Designing a minibinder against HypA

A protein surface built from both strands and helices poses two chemical problems. An exposed strand offers backbone groups that need hydrogen-bonding partners, while helices offer a contour that side chains must fit without burying unpaired charges. Such a surface was the site here, on the hydrogenase maturation factor HypA from Eggerthellaceae.

Target sequence: MHELGIMTGVVESVGAAARNAGADKVLKVSLSVGVMTEAIEDALQFAFEALCEQDPLFEGAQLDITMVHPKSRCTECGLVFNHDRYHVVCPECGGFAELLEGKELRIDSIEVDIPDDEEETERKSS

Starting 65-residue binder: PLFRRRRRRRRNGRLLIELRVVATARRAKAVAAARGAPPPDLDDDEEMYYYFKIFFAAVAEQLQQ

Folding the sequences together gives this model.
């Protein structure tokens, strides 16, 4: 399942960022997923839940997914337009279009818990 | 760097980390080439996921430093 492989990488990156910040718990992961990747939101959620069961850092963590809908620019007339994944045709001139967004996978942010000792150490260091 | 990171402190021990990691096929292929990964014998859709896995592994390595 492609979504499990992708989510494994996402969880590894989020875990690395959380541990680097001195966190002991991940509360929320915010992810943006391009429609043109063809990743299925429910499959990503299922994979995330399965991976969280294996790592105490992620116990109870929430995954927020935003789907990024396709947006293109016509290479003939320059019109920027939104479209679905099946119809990539300039509505003005029928020309070819270059995809601007909708085929990416993006980690936007994470929310974590940090022990009080780590907070004081970081505050003094800055 | 494969990511951008900004910390925003919240109350009650919570921290919001704006961690922007953007995977595209173009960026992921460049990272795989730089790491010496061989091109896969896969169709285009499976190839994209292969490269995304390599990309996020590289991001995780950089975040551990």
């Amino acid at each position: 399942m492609h979504e499990l492989g992708i989510m494994t990488g996402v969880v590894e990156s989020v875990g690395a960022a959380a541990r680097n910040a001195g966190a002991d718990k991940v509360l929320k992961v915010s992810l943006s997923v391009g429609v043109m990747t063809e990743a299925i939101e429910d499959a990503l959620q299922f994979a995330f839940e399965a991976l969280c069961e294996q790592d105490p850092l992620f116990e109870g963590a929430q995954l927020d997914i935003t789907m990024v809908h396709p947006k293109s620019r016509c290479t003939e007339c320059g019109l920027v337009f939104n479209h679905d994944r099946y119809h990539v045709v300039c509505p003005e001139c029928g020309g070819f279009a270059e995809l601007l967004e909708g085929k990416e996978l993006r980690i936007d942010s994470i929310e974590v818990d940090i022990p009080d000792d780590e907070e004081e150490t970081e505050r003094k260091s800055s | 760097p494969l990511f951008r990171r900004r910390r925003r402190r919240r109350r009650n021990g919570r921290l919001l980390i704006e961690l922007r990691v953007v995977a595209t096929a173009r960026r992921a292929k460049a990272v795989a080439a730089a790491r010496g990964a061989p091109p896969p014998d896969l169709d285009d859709d499976e190839e994209m996921y292969y490269y995304f896995k390599i990309f996020f592994a590289a991001v995780a390595e950089q975040l551990q430093q």

The starting binder paired its second and third strands with the target's backbone between L105 and I114, and laid its second helix against the target's N-terminal helix. Each variant was made from the best design so far, and edits always refer to binder residues. All structures and binding effects were computed, not measured, and may be mistaken.

1. The first variant combined R9Q/L15Y/V22T, one edit in each strand. R9 had formed a salt bridge with target E119, L15 had rested on target V112 and I114, and V22 on target E104 and R106. After these edits, the predicted affinity was higher, and all three were carried forward. Q9 had no steady partner, Y15 kept the contact with I114 and a backbone hydrogen bond to V112, and T22 kept both neighbors. Binder L16 and L19 gained contacts with target S109 and A17, respectively. No single edit could be credited.

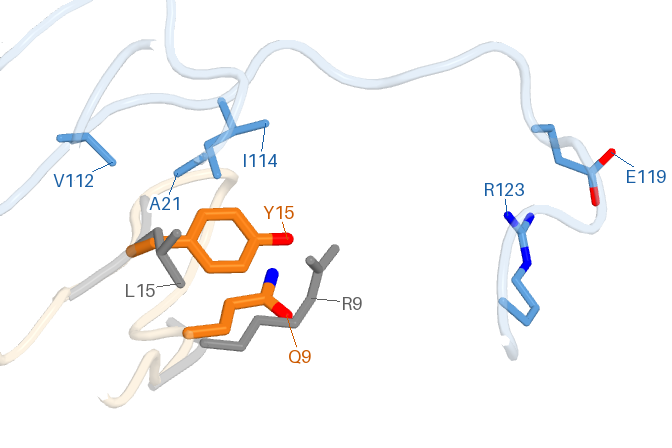
L15Y and R9Q near target V112, I114 and E119, with old side chains in gray, new ones in orange and target residues in blue. Here and below, any dashes link polar atoms that lie close in one sampled model; the text counts only contacts that most of the models share.

2. A37V enlarged a loop alanine that had no lasting contact with the target. In this variant, the modelled bond with the target was far weaker than in the best design so far. V37 also lacked a partner, and although new contacts appeared elsewhere, they did not explain the loss.

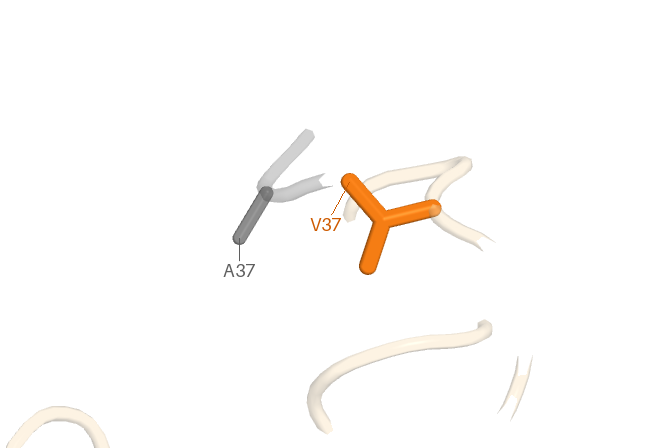
A37V, with the old binder laid onto the new pose and no target residue near enough to draw.

3. R7A/E46G/A60I changed a first-strand arginine hydrogen-bonded to the backbone of target A21, and helix residues touching target H2 and E12. With these edits, the binder likely ranked below the best design so far. I60 additionally reached target S13, but A7 lost the hydrogen bond and G46 only grazed H2. Either loss, or glycine's tendency to loosen a helix, could have been responsible.

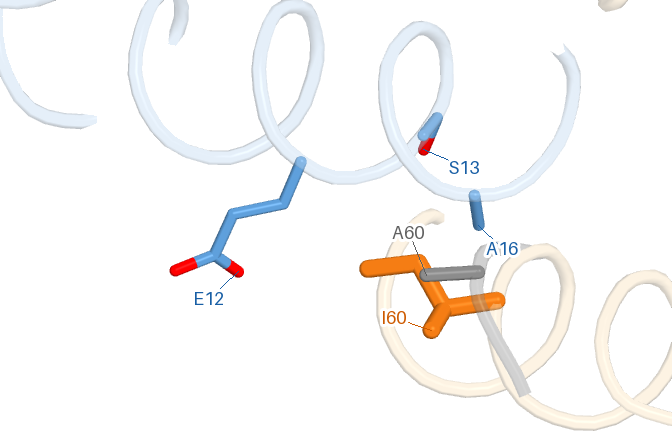
A60I beside target E12, S13 and A16.

4. L16Y/E46V replaced a second-strand leucine lying on target S109 and the glutamate against target H2. Taking on this pair was predicted to bring a loss of binding. Both contacts survived, and Y16 added a hydrogen bond to S109. An exposed hydrogen bond competes with water and may have gained little, while valine may have suited the helix poorly.

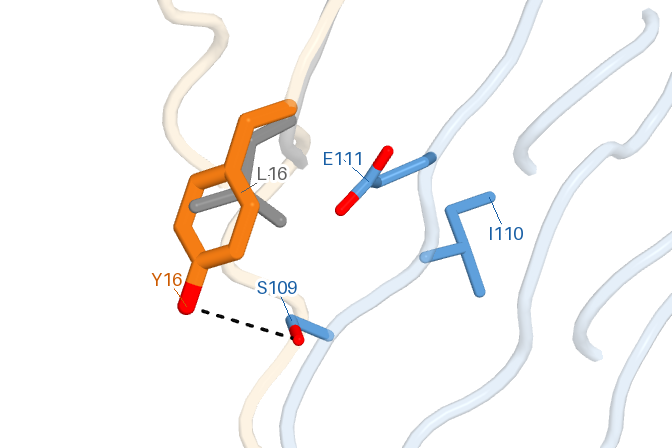
L16Y beside target S109, I110 and E111.

5. R7H/L16F/E46H/K53L altered residues that contacted target A21, S109, H2 and G5, respectively. Carrying these edits, the binder formed a far weaker computed interaction than the best design so far. F16 and L53 kept their partners and H46 added a hydrogen bond to H2, but H7 scarcely reached A21. Losing the arginine's hydrogen bond was one possible cause.

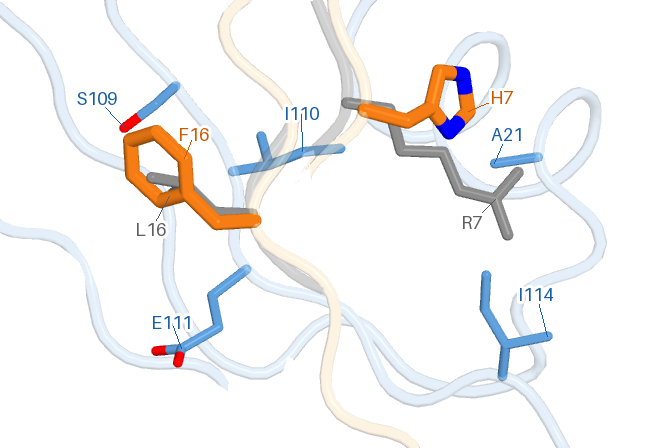
L16F and R7H near target A21, S109 and I114.

6. R7V/L16I/M48Q changed the partners of target A21 and S109, along with a helix methionine resting on target T37. In the prediction, the set seemed to hurt binding. Q48 added a hydrogen bond to the T37 backbone, but V7 lost its contact and I16 only brushed the target strand. Binder R20 also lost backbone bonds to target I107 and D108, suggesting looser strand pairing.

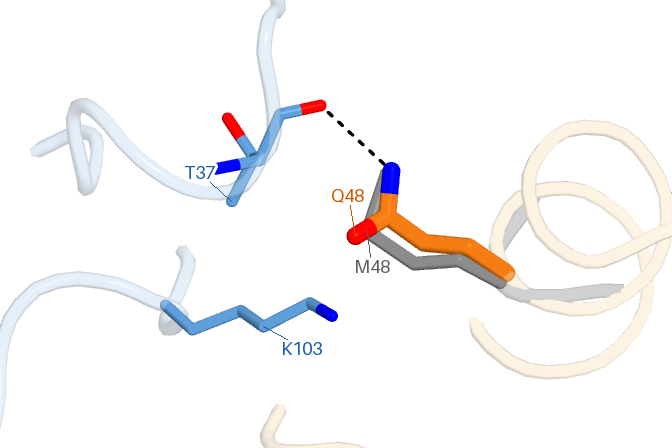
M48Q beside target T37 and K103.

7. F56L shrank a helix residue that lay against target G9, V10, L105 and I107. After F56L, the predicted affinity was about the same, and the edit was not kept. Leucine gave up V10 and I107, while binder F52 gained contacts with target I6 and E104. The neighboring ring may have compensated for the smaller side chain.

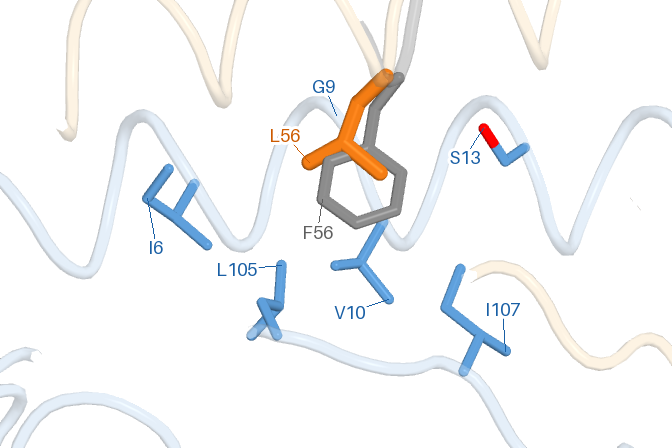
F56L among target G9, V10, L105 and I107.

8. R10L/F56L paired that helix edit with replacement of a first-strand arginine that only grazed target E111. In this variant, the modelled bond was stronger than in the best design so far, and both edits were kept. L10 settled against E111, L56 touched target G9, and binder F52 again reached target I6. Because F56L alone had been neutral, the gain pointed to R10L, perhaps through leucine covering the nonpolar stem of the glutamate.

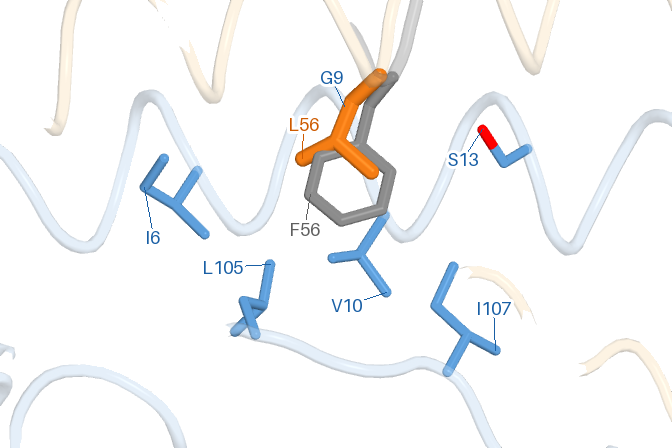
F56L near target I6, G9 and S13.

9. L16A trimmed the strand leucine that lay on target S109. With L16A, the binder likely ranked far below the best design so far. Alanine lost that contact and made only glancing ones with target I110 and E111. Leucine probably supplied a fit that a methyl group could not, and the earlier, confounded substitutions hinted that bulk alone was not enough.

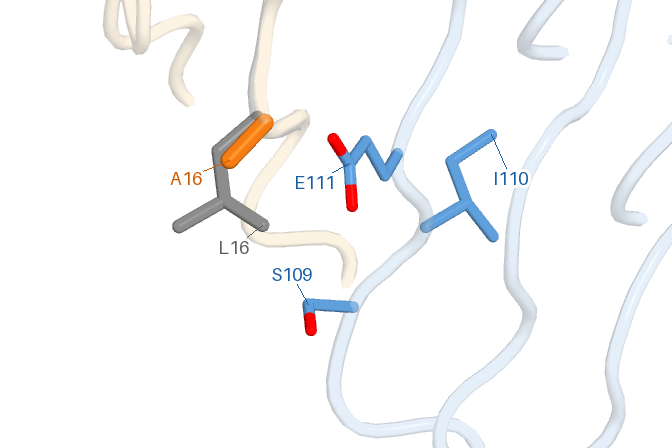
L16A opposite target S109, I110 and E111.

10. Y49N replaced a helix tyrosine that touched target H2 and I6 and hydrogen-bonded to the backbone of target T37. Were the binder to take on Y49N, the expected result would be essentially no change in binding, so tyrosine stayed. Asparagine kept the H2 and I6 contacts without the hydrogen bond, suggesting that this bond contributed little.

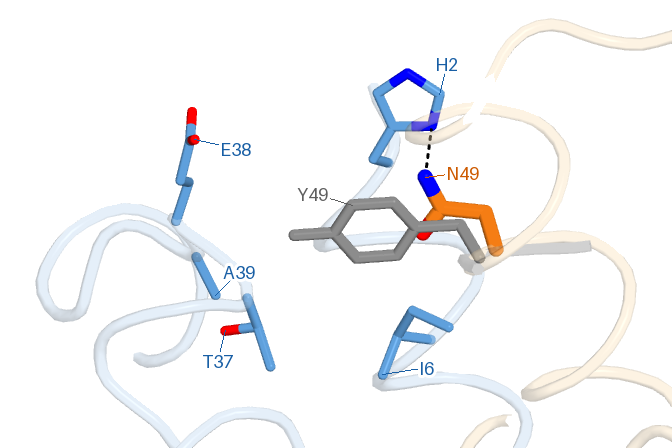
Y49N beside target H2, I6 and T37.

11. R5L/L56F changed a loop arginine hydrogen-bonded to target N20 and the helix leucine on target G9. Carrying both, the binder formed a weaker predicted interaction than the best design so far. F56 regained target V10, L105 and I107, whereas L5 found no steady partner. Since exchanging leucine and phenylalanine had been neutral before, R5L was the likelier cause.

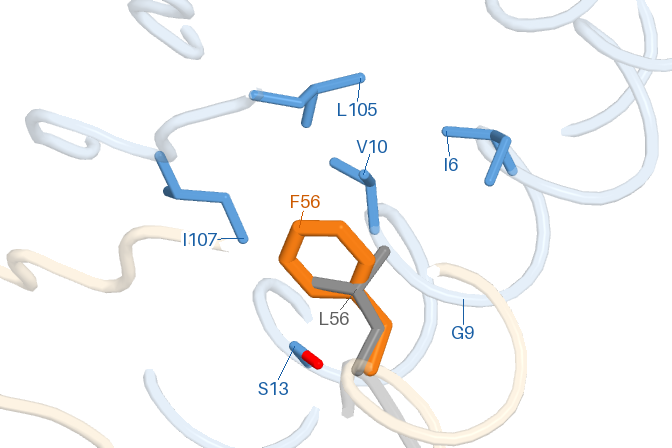
L56F among target G9, V10, L105 and I107.

12. T22V restored the original third-strand residue where threonine touched target E104 and R106. The edit seemed to help predicted binding and was carried forward. V22 touched only R106, so added contacts did not explain the gain. A methyl group in place of the hydroxyl may have better suited that arginine's hydrocarbon stem.

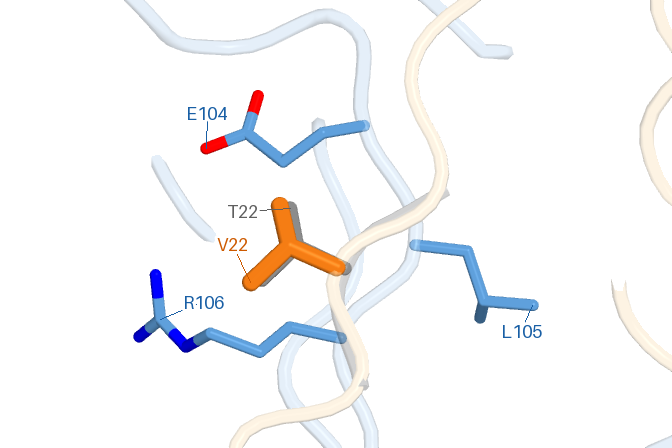
T22V beside target E104, L105 and R106.

13. R5H/M48Q/A60V/L63A changed the partners of target N20, T37 and E12, plus a helix leucine spanning target S13, A16 and A17. After these edits, the computed affinity was lower. Q48 bonded to the T37 backbone and V60 reached S13, but H5 lost the hydrogen bond to N20, and A63 no longer covered S13 or A17. These losses along the target helix may have outweighed the additions.

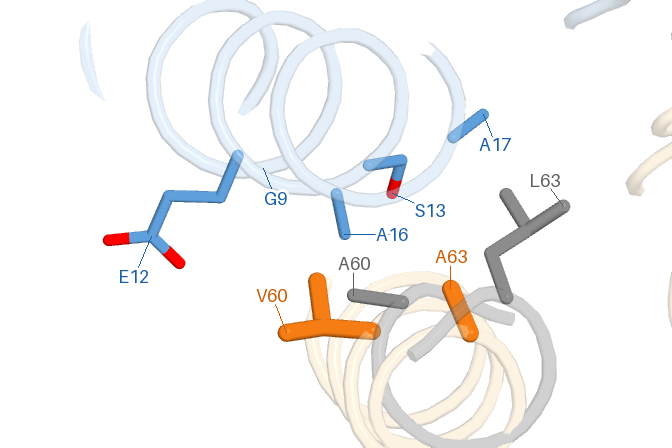
L63A and A60V along target E12, S13, A16 and A17.

14. R5L alone replaced the loop arginine bonded to target N20. In this variant, the modelled association was weaker than in the best design so far. Leucine's side chain could not make that hydrogen bond, and the backbone bond between binder G13 and target I114 also disappeared. In this setting, the arginine apparently helped to seat the binder.

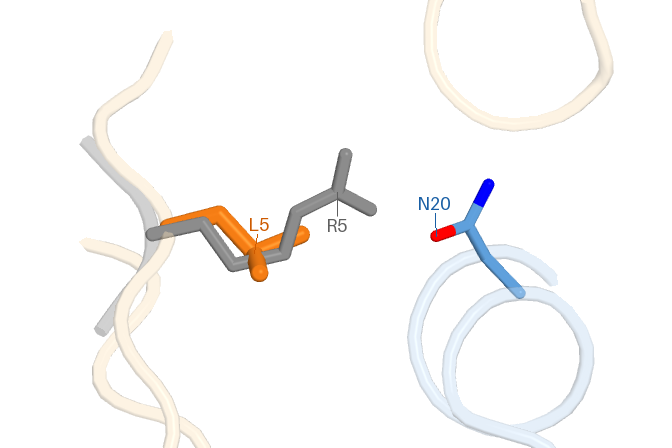
R5L beside target N20.

15. R14Q/Y15D/L56F/L63F altered a salt bridge to target D113, a tyrosine resting on target I114, and two leucines facing the target helix. With these edits, the binder likely ranked far below the best design so far. Its position could not be modelled reliably, so no contacts could explain the result. Removing a positive charge and adding a negative one near an acidic strand was a plausible liability.

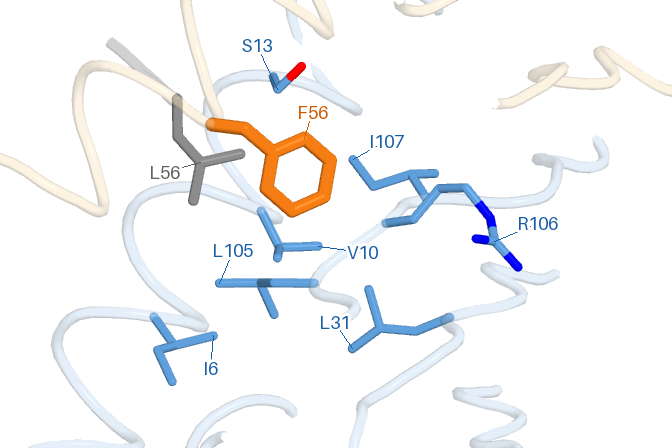
L56F with target I6, V10, L105 and I107.

16. R7E/I17V changed the arginine contacting target A21 and I114 and a strand isoleucine lying on target I110 and V112. Taking on this pair was predicted to bring a large loss of binding. E7 hardly reached A21, V17 lost V112, and the salt bridge from binder R14 to target D113 broke. Charge reversal, reduced nonpolar contact or both may have unsettled the strands.

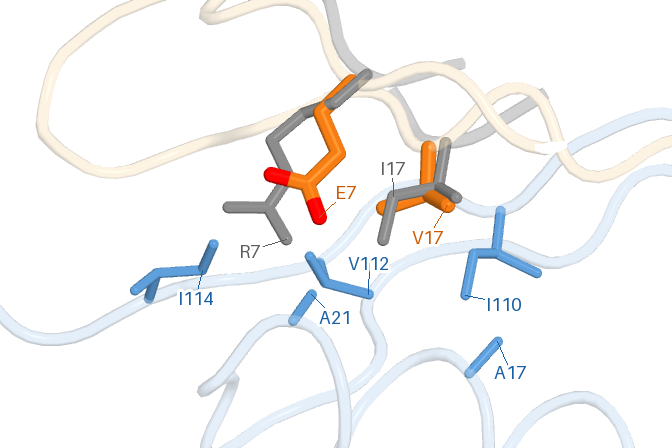
I17V and R7E near target A21, I110, V112 and I114.

17. Y15M/E18R/L19M/Y49S replaced the tyrosine on target I114, a strand glutamate skimming target D108 and S109, a loop leucine on target A17, and the tyrosine against target H2 and I6. Carrying these edits, the binder formed a far weaker computed interaction than the best design so far. No dependable bound arrangement emerged, leaving the cause unresolved.

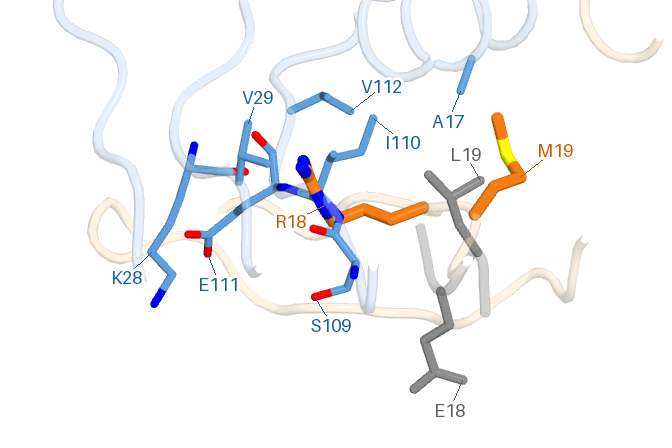
L19M and E18R near target A17, S109 and I110, with the variant laid onto the earlier design's pose.

18. R5L/A25L/D44E/D45E changed the arginine bonded to target N20, two helix residues without steady target contacts, and an aspartate near the like-charged target E38. The set seemed to help predicted binding and was kept. E44 formed a salt bridge with target K103, and binder L19 gained contacts with target I107, S109 and I110. L5 only brushed target A17, L25 had no steady partner, and E45 remained near E38. Since R5L alone had been unfavorable, the other edits apparently compensated, possibly through the longer reach of E44, though none was tested separately.

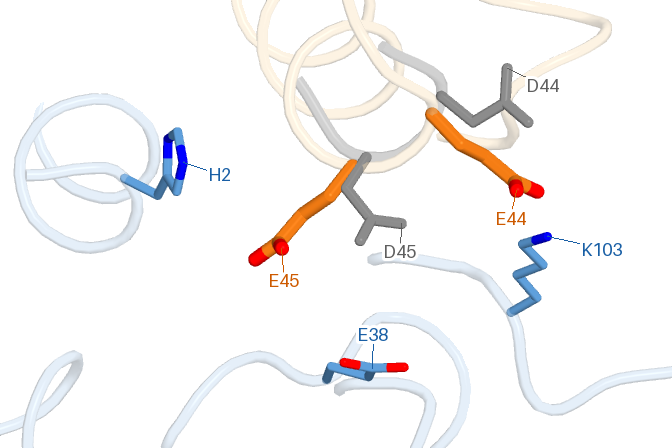
D45E and D44E near target H2, E38 and K103.

This last variant was the best overall and was predicted to bind far better than the start, from which it differed by R5L/R9Q/R10L/L15Y/A25L/D44E/D45E/F56L.

Final sequence: PLFRLRRRQLRNGRYLIELRVVATLRRAKAVAAARGAPPPDLDEEEEMYYYFKIFLAAVAEQLQQ

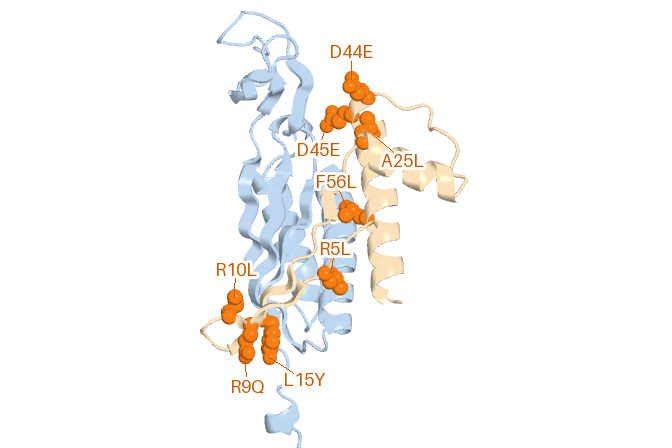
The final complex, with the target in pale blue, the binder in pale orange and side chains that differ from the start as orange spheres.

The predictions favored a binder that paired its backbone at positions 15, 17, 19, 21 and 23 with the target strand and covered that strand with largely nonpolar side chains. Single edits supported leucine at 16 and valine at 22, and a paired comparison supported leucine at 10. With less certainty, the results favored arginine at 7 to reach the target A21 backbone, isoleucine at 17, and complementary charges at 14 and 44, opposite target D113 and K103. On the binder helix, nonpolar residues at 48, 52, 56 and 63 carried much of the contact. Position 56 accepted leucine or phenylalanine, and 49 accepted tyrosine or asparagine.

The predictions disfavored alanine at binder position 16, valine at 37, and leucine at 5 without accompanying edits. Every variant that replaced binder R7, E46 or L63 also fared worse, although always in combination with other changes.